A nanobody against the Tir chaperone CesT

The surface that this nanobody covers on CesT, the Tir chaperone protein of Chromobacterium, brings together the end of a helix, the loop that follows it and a neighbouring strand. It offers a patch of nonpolar side chains, bordered by acidic residues and by backbone groups free to form hydrogen bonds. All structures and outcomes described here are computed predictions, and none has been measured.

The target sequence: MHDLTAFHHCAAELLRHLGFDAPQPAAGQEVVSLTVEQRFTLHLGAIDQDSWFMQADLGDALPSPSAALLERALRGNQIAARPWQPVAALDTEGRLGCWLRLPSHGVDLPMLAAALDALIAAAEDLLGQAEAALPR

The starting nanobody: QVQLQESGGGLVQAGGSLRLSCAASGSGLIFLIMGWYRQAPGKQRELVAHSNRDGLSLYADSVKGRFTISRDNAKNTVYLQMNSLKPEDTAVYYCNAKTEDESGRITYYWGQGTQVTVSS

The predicted pose of the binder on its target:
């Protein structure tokens, strides 16, 4: 079992930054989740003692992403000069989402907030692309 | 002063649905968090769901997937859609708001509560 103290502290700090009176997670809790406007779910989680992740799960909003959307998502994964670049991906069940890996050390609140903003923006861009591709 | 006006409580059969609403009045305040707590007889008040100004929401584990919080910032109104209700959800549900005034002062406001009773 990895020591989750730093993860729980940073997760609580991020939640307080967002305005919540964040409850302390259960001692073994490895994932904290938020819902964005009933459109998709965000997860912040511990991978191991050195790495955390943030993930947006779009599977409920986009259960059958088009080939055109997937191609655009892949083109968006091209390396860019940005501080945070979420990776768009399909999971093993075919659910579309995007995610970031974060180091567990040296992470401060401004870094967490910026990473979260980039993740939400990437998720919303994927949702907006799907909506703009209206059938005739 | 801020007033929180709740509506939508009542008696419902297990498996049923209810929708709670809470409208906040007041000017000169930022509503940082709006949400719902509940208190069953003989138990401590517990968080059900909160929503911040940017549309991010937290839920108690016991209601995830069954309850949905939503918020209309223009009307300072928060809603709780409660589906797949269980007798364990029987409680008084309180609307709650965390506010910030122009000087940065944080104040919490509570509604009077609305009874939700779920029969088996």
């Amino acid at each position: 079992m990895h020591d989750l103290t730093a993860f729980h502290h940073c997760a609580a700090e991020l939640l307080r930054h967002l305005g919540f009176d964040a409850p302390q997670p259960a001692a073994g809790q490895e994932v904290v989740s938020l819902t964005v406007e009933q459109r998709f779910t965000l997860h912040l989680g511990a991978i191991d003692q050195d790495s955390w992740f943030m993930q947006a799960d779009l599977g409920d909003a986009l259960p059958s992403p088009s080939a055109a959307l997937l191609e655009r998502a892949l083109r968006g994964n091209q390396i860019a000069a940005r501080p945070w670049q979420p990776v768009a991906a399909l999971d093993t069940e075919g659910r579309l989402g995007c995610w970031l890996r974060l180091p567990s050390h040296g992470v401060d609140l401004p870094m967490l907030a910026a990473a979260l903003d980039a993740l939400i923006a990437a998720a919303e861009d994927l949702l907006g692309q799907a909506e703009a591709a209206l059938p005739r | 002063q801020v007033q929180l006006q709740e509506s939508g409580g009542g008696l419902v059969q297990a498996g049923g649905s209810l929708r709670l609403s809470c409208a906040a009045s007041g000017s000169g305040l930022i509503f940082l968090i709006m949400g719902w707590y509940r208190q069953a007889p003989g138990k401590q008040r517990e968080l059900v769901a909160h929503s911040n100004r940017d549309g991010l929401s937290l839920y108690a584990d016991s209601v995830k997937g069954r309850f949905t919080i939503s918020r209309d910032n223009a009307k300072n109104t928060v809603y709780l859609q409660m589906n797949s209700l269980k007798p364990e959800d029987t409680a008084v549900y309180y609307c709650n708001a965390k506010t910030e005034d122009e000087s940065g002062r944080i104040t919490y406001y509570w509604g009077q509560g609305t009874q939700v009773t779920v029969s088996s």

Residues are numbered sequentially along each chain, not by an antibody scheme. At the start, the binder's I33 in CDR1 and H50, N52, L56 and L58 in CDR2 gather around target F20. The backbone of binder G55 and S57 pairs with that of target E37 and T35, while K98 and Y108 in CDR3 engage target D21. Each candidate is built from, and compared with, the best design so far, called the template.

The first candidate, H50→Y + N52→W, ranks far lower than the template. Both original residues lie against target F20, and N52 also hydrogen-bonds to the backbone of target L18. No reliable pose emerges for the mutant. The larger rings may crowd this site, though their effects cannot be separated.

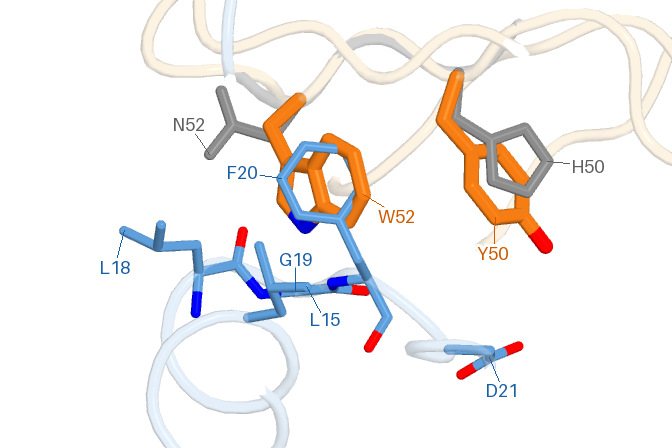
H50→Y + N52→W is overlaid on the template's pose near target L18, G19 and F20, with old side chains gray, new ones orange and target residues blue. Dashes in these pictures mark polar contacts in a single prediction; the text follows the consensus of the predictions, so the two can differ.

L58→Y is predicted to weaken binding. The tyrosine keeps leucine's contacts with target L15, F20 and L34 and even reaches P23, so no lost contact explains the result. A bulky ring with a polar tip may suit this nonpolar patch less well.

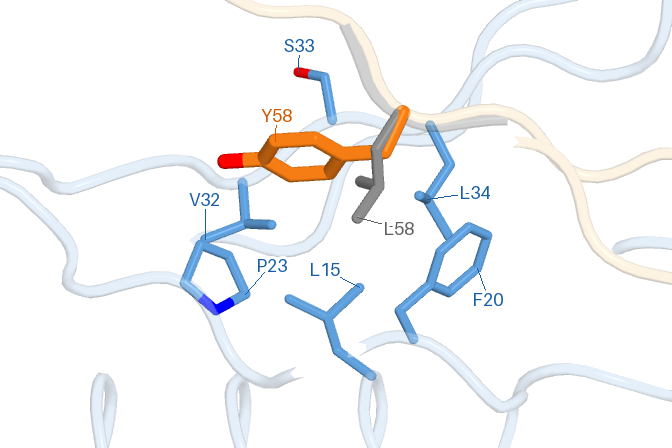
L58→Y is shown with target L15, F20, P23 and L34.

With L56→Y + Y108→F, the nanobody is expected to be a much weaker binder. In the template, L56 nestles among target L18, F20 and V36, and Y108 hydrogen-bonds to target D21. The candidate cannot be placed with confidence. Crowding at position 56, loss of the hydroxyl at 108, or both could be responsible.

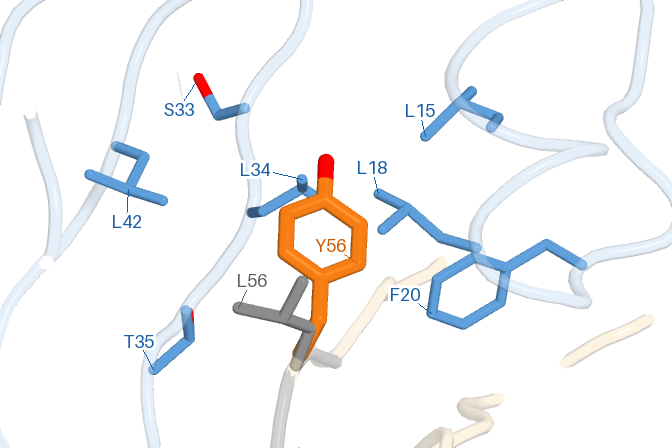
L56→Y is overlaid on the template's pose beside target L18, F20 and L34.

D54→R ranks higher. The aspartate only grazes target E37, whereas the arginine forms a salt bridge with D117 on a target helix. A long, positive side chain probably complements these acidic surroundings better than a short, negative one. This candidate becomes the template.

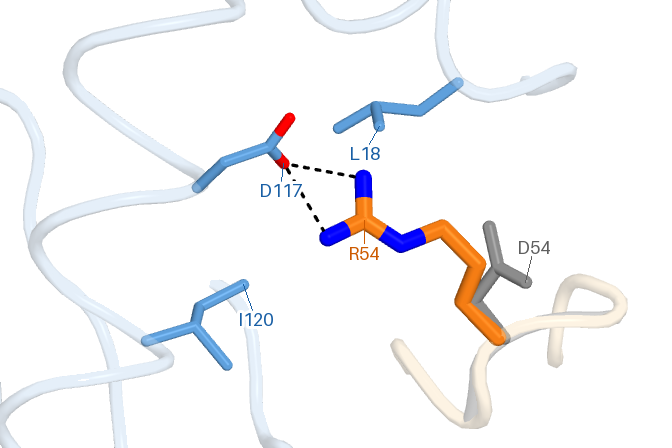
D54→R is shown with target L18, D117 and I120.

L58→I leaves predicted binding about the same. Both isomers rest on target F20 and L34, so the position of the branch seems to matter little. The template keeps leucine.

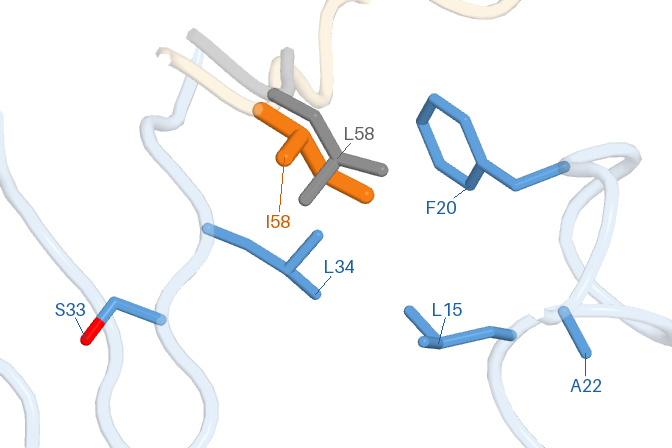
L58→I appears beside target L15, F20 and L34.

The combination I33→V + G55→K + L56→I + E100→R is predicted to boost binding. Binder V33 still touches target G19 and F20. K55 preserves the backbone bond to target E37 and now also leans against that residue. I56 meets target L18 and L34, where leucine touches L18, F20, V36 and I120. Position 100 has no lasting contact in either form. Added positive charge may suit the acidic surface, but no single mutation can be credited. All four are carried forward.

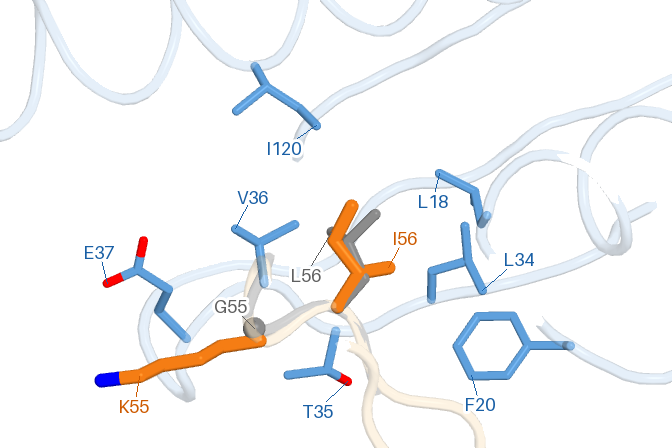
G55→K + L56→I is shown with target L18, L34, V36 and E37.

R54→M + K55→H + I56→L + L58→I is predicted to bind far more weakly. Methionine gives up the salt bridge to target D117 and merely brushes E37, while H55 keeps lysine's contacts with target E37. L56 trades target L34 for V36, and I58 adds target F20. Since L56 and I58 are tolerated in earlier designs, the loss of positive charge at 54 and 55 is the likelier cause.

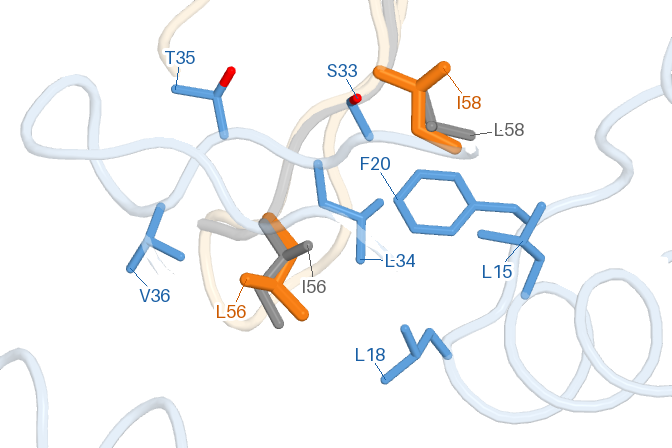
I56→L + L58→I appears with target L18, F20, L34 and V36.

S57→G + L58→I is predicted to strengthen binding. Glycine retains the backbone pairing with target T35 and makes a further hydrogen bond to it, and I58 touches target F20 as well as L34. The binder's framework also shifts its contacts: T68 leaves target Q38, S70 settles against target E37, and the backbone of R71 bonds to that same glutamate. Because L58→I alone is neutral in an earlier template, glycine is the more plausible contributor, perhaps by allowing a closer approach to the strand. Both mutations enter the template.

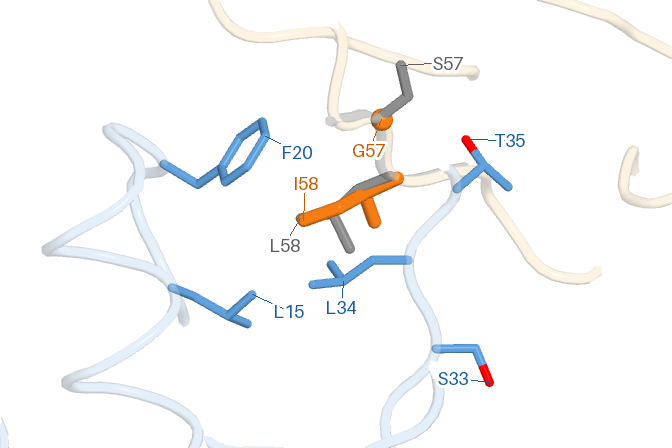
S57→G + L58→I is shown with target F20, L34 and T35.

The candidate R54→S + Y108→L ranks lower. Serine loses the salt bridge to target D117, and leucine scarcely reaches target D21, which tyrosine both covers and hydrogen-bonds. Each mutation removes a polar link to an acidic residue, and either could account for the decline.

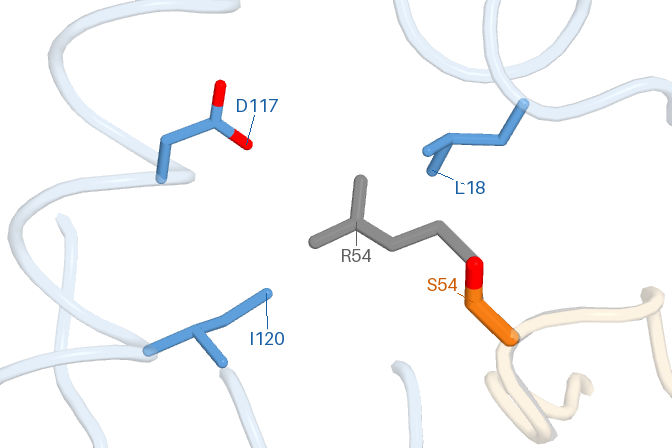
R54→S appears with target L18, D117 and I120.

G57→D is predicted to diminish binding sharply. The backbone pairing with target T35 survives, but the additional bond goes, as does the contact of binder Y59 with T35. Binder S70 and R71 release target E37, and T68 returns to target Q38. A carboxylate here probably hinders close approach to the strand through both its size and its charge.

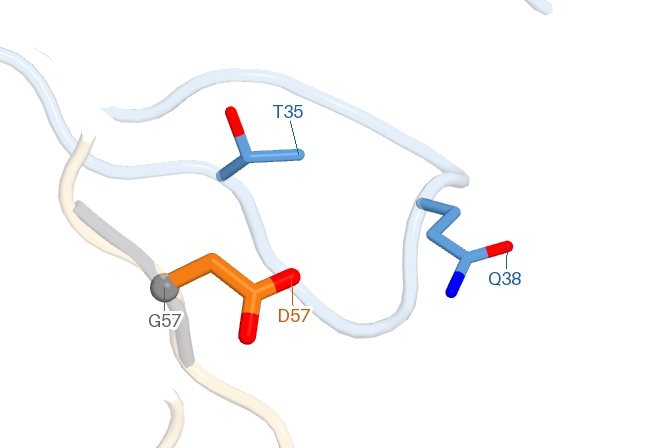
G57→D is shown beside target T35 and Q38.

I58→V ranks about level with the template, which stays as it is. The shorter valine holds on to target F20 but no longer reaches L34, suggesting that this particular contact is dispensable.

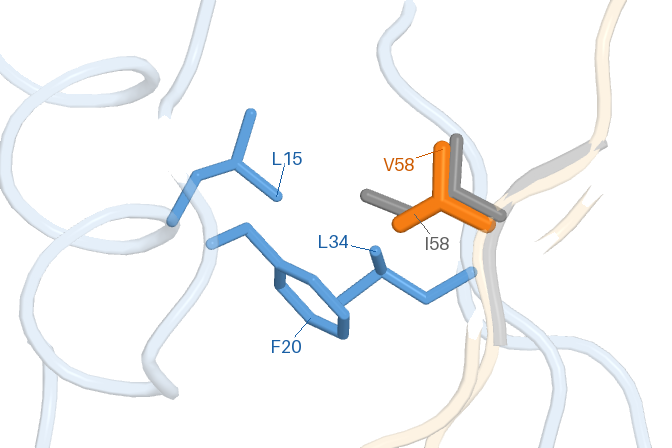
I58→V appears with target L15, F20 and L34.

For G57→A + I58→L, predicted binding is essentially unchanged. Alanine keeps only the backbone pairing with target T35, and leucine touches target L34 but not F20. A methyl group at 57 thus seems acceptable, and glycine's additional hydrogen bond may not be essential. Neither mutation is adopted.

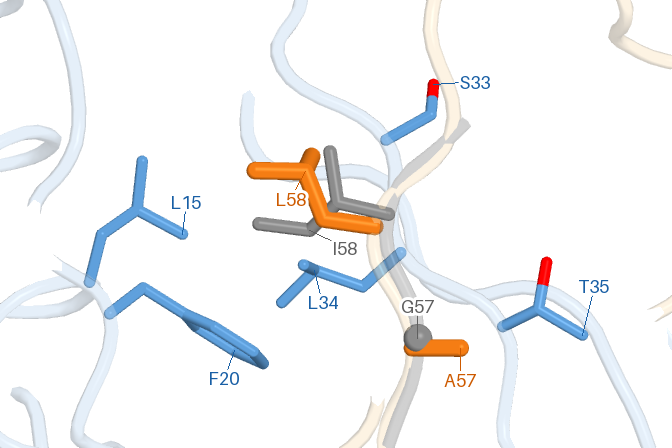
G57→A + I58→L is shown with target F20, L34 and T35.

I58→Y + Y59→I is expected to give a weaker binder. The new tyrosine leaves target F20 and L34 and only skims S33 and T35, while I59 loses the hold that tyrosine has on target T35. The result agrees with the earlier tyrosine at 58, although the change at 59 may contribute.

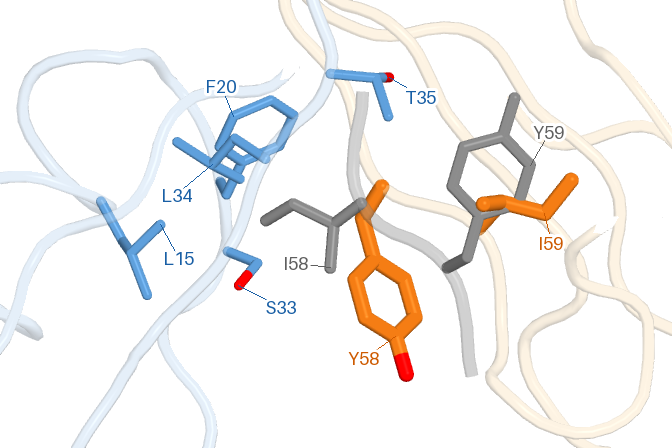
I58→Y + Y59→I appears with target F20, S33, L34 and T35.

S51→Q + I56→V + G57→L + K98→P ranks much lower. In the template, S51 lightly touches target F20, I56 sits on target L18 and L34, and G57 bonds to target T35. K98 bonds to the backbone of target G19 and forms a salt bridge with D21. The candidate yields no trustworthy pose, so the cause is uncertain. Proline cannot supply lysine's interactions, and leucine may be too large for position 57.

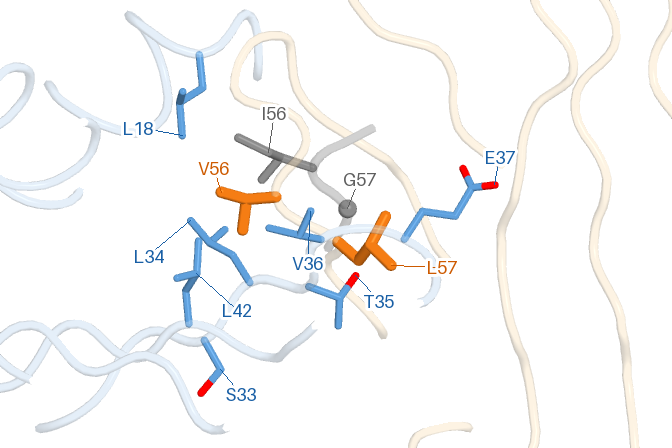
I56→V + G57→L is overlaid on the template's pose near target L18, L34 and T35.

A nanobody carrying G57→S + E102→L is predicted to bind more weakly. Serine keeps the backbone pairing with target T35 but drops the additional bond, and the framework reverts, with S70 and R71 off target E37 and T68 back on target Q38. Position 102 has no stable contact before or after, which points to serine as the probable cause.

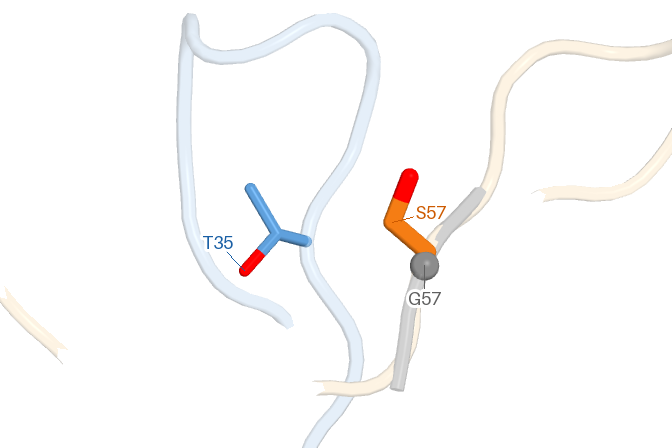
G57→S is shown beside target T35.

L29→F + G57→S + E102→L + T107→G ranks lower. Binder positions 29, 102 and 107 make no persistent contact in either form. The additional bond to target T35 and the framework contacts with target E37 again disappear, reinforcing the suspicion that serine fits less well than glycine.

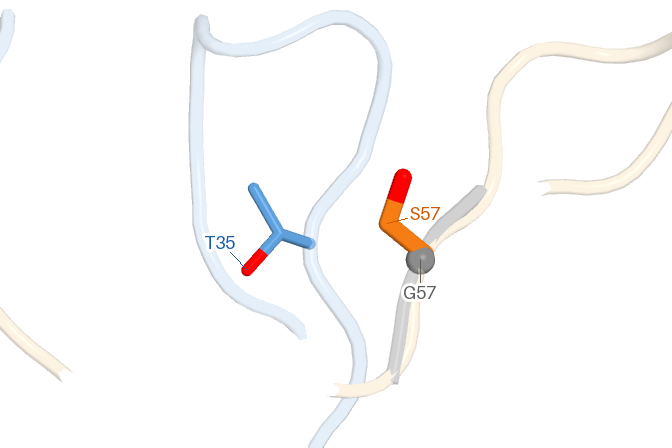
The G57→S mutation of this candidate appears with target T35.

The best design overall carries I33→V + D54→R + G55→K + L56→I + S57→G + L58→I + E100→R. It ranks far higher than the starting nanobody, and its interface is predicted with confidence.

Its sequence: QVQLQESGGGLVQAGGSLRLSCAASGSGLIFLVMGWYRQAPGKQRELVAHSNRRKIGIYADSVKGRFTISRDNAKNTVYLQMNSLKPEDTAVYYCNAKTRDESGRITYYWGQGTQVTVSS

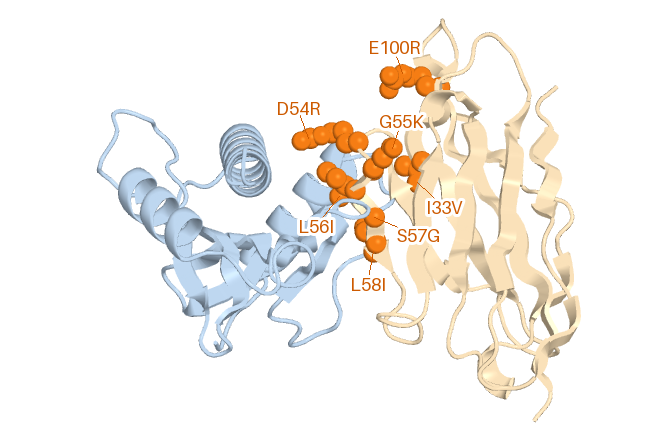
The final complex is shown with the target pale blue, the binder pale orange and the side chains that differ from the start as orange spheres.

Against this surface, the predictions favor a binder that covers target L18, F20 and L34 with compact aliphatic side chains. Isoleucine serves at binder position 56, valine at 33, and isoleucine, leucine or valine at 58, with H50 and N52 completing the enclosure of target F20. Along the target strand, they favor backbone pairing through binder positions 55 and 57, with glycine or perhaps alanine at 57, Y59 against target T35, and the framework close to target E37.

Around this core, the predictions favor positive or hydrogen-bonding partners for the target's acids: binder R54 for D117, K55 beside E37, and K98 and Y108 for D21. Of these, only R54 is tested in isolation. They disfavor tyrosine at 58, and aspartate and probably serine at 57. On the less direct evidence of combined mutations, they also argue against larger rings at 50, 52 and 56 and against removing the partners of target D21 and D117.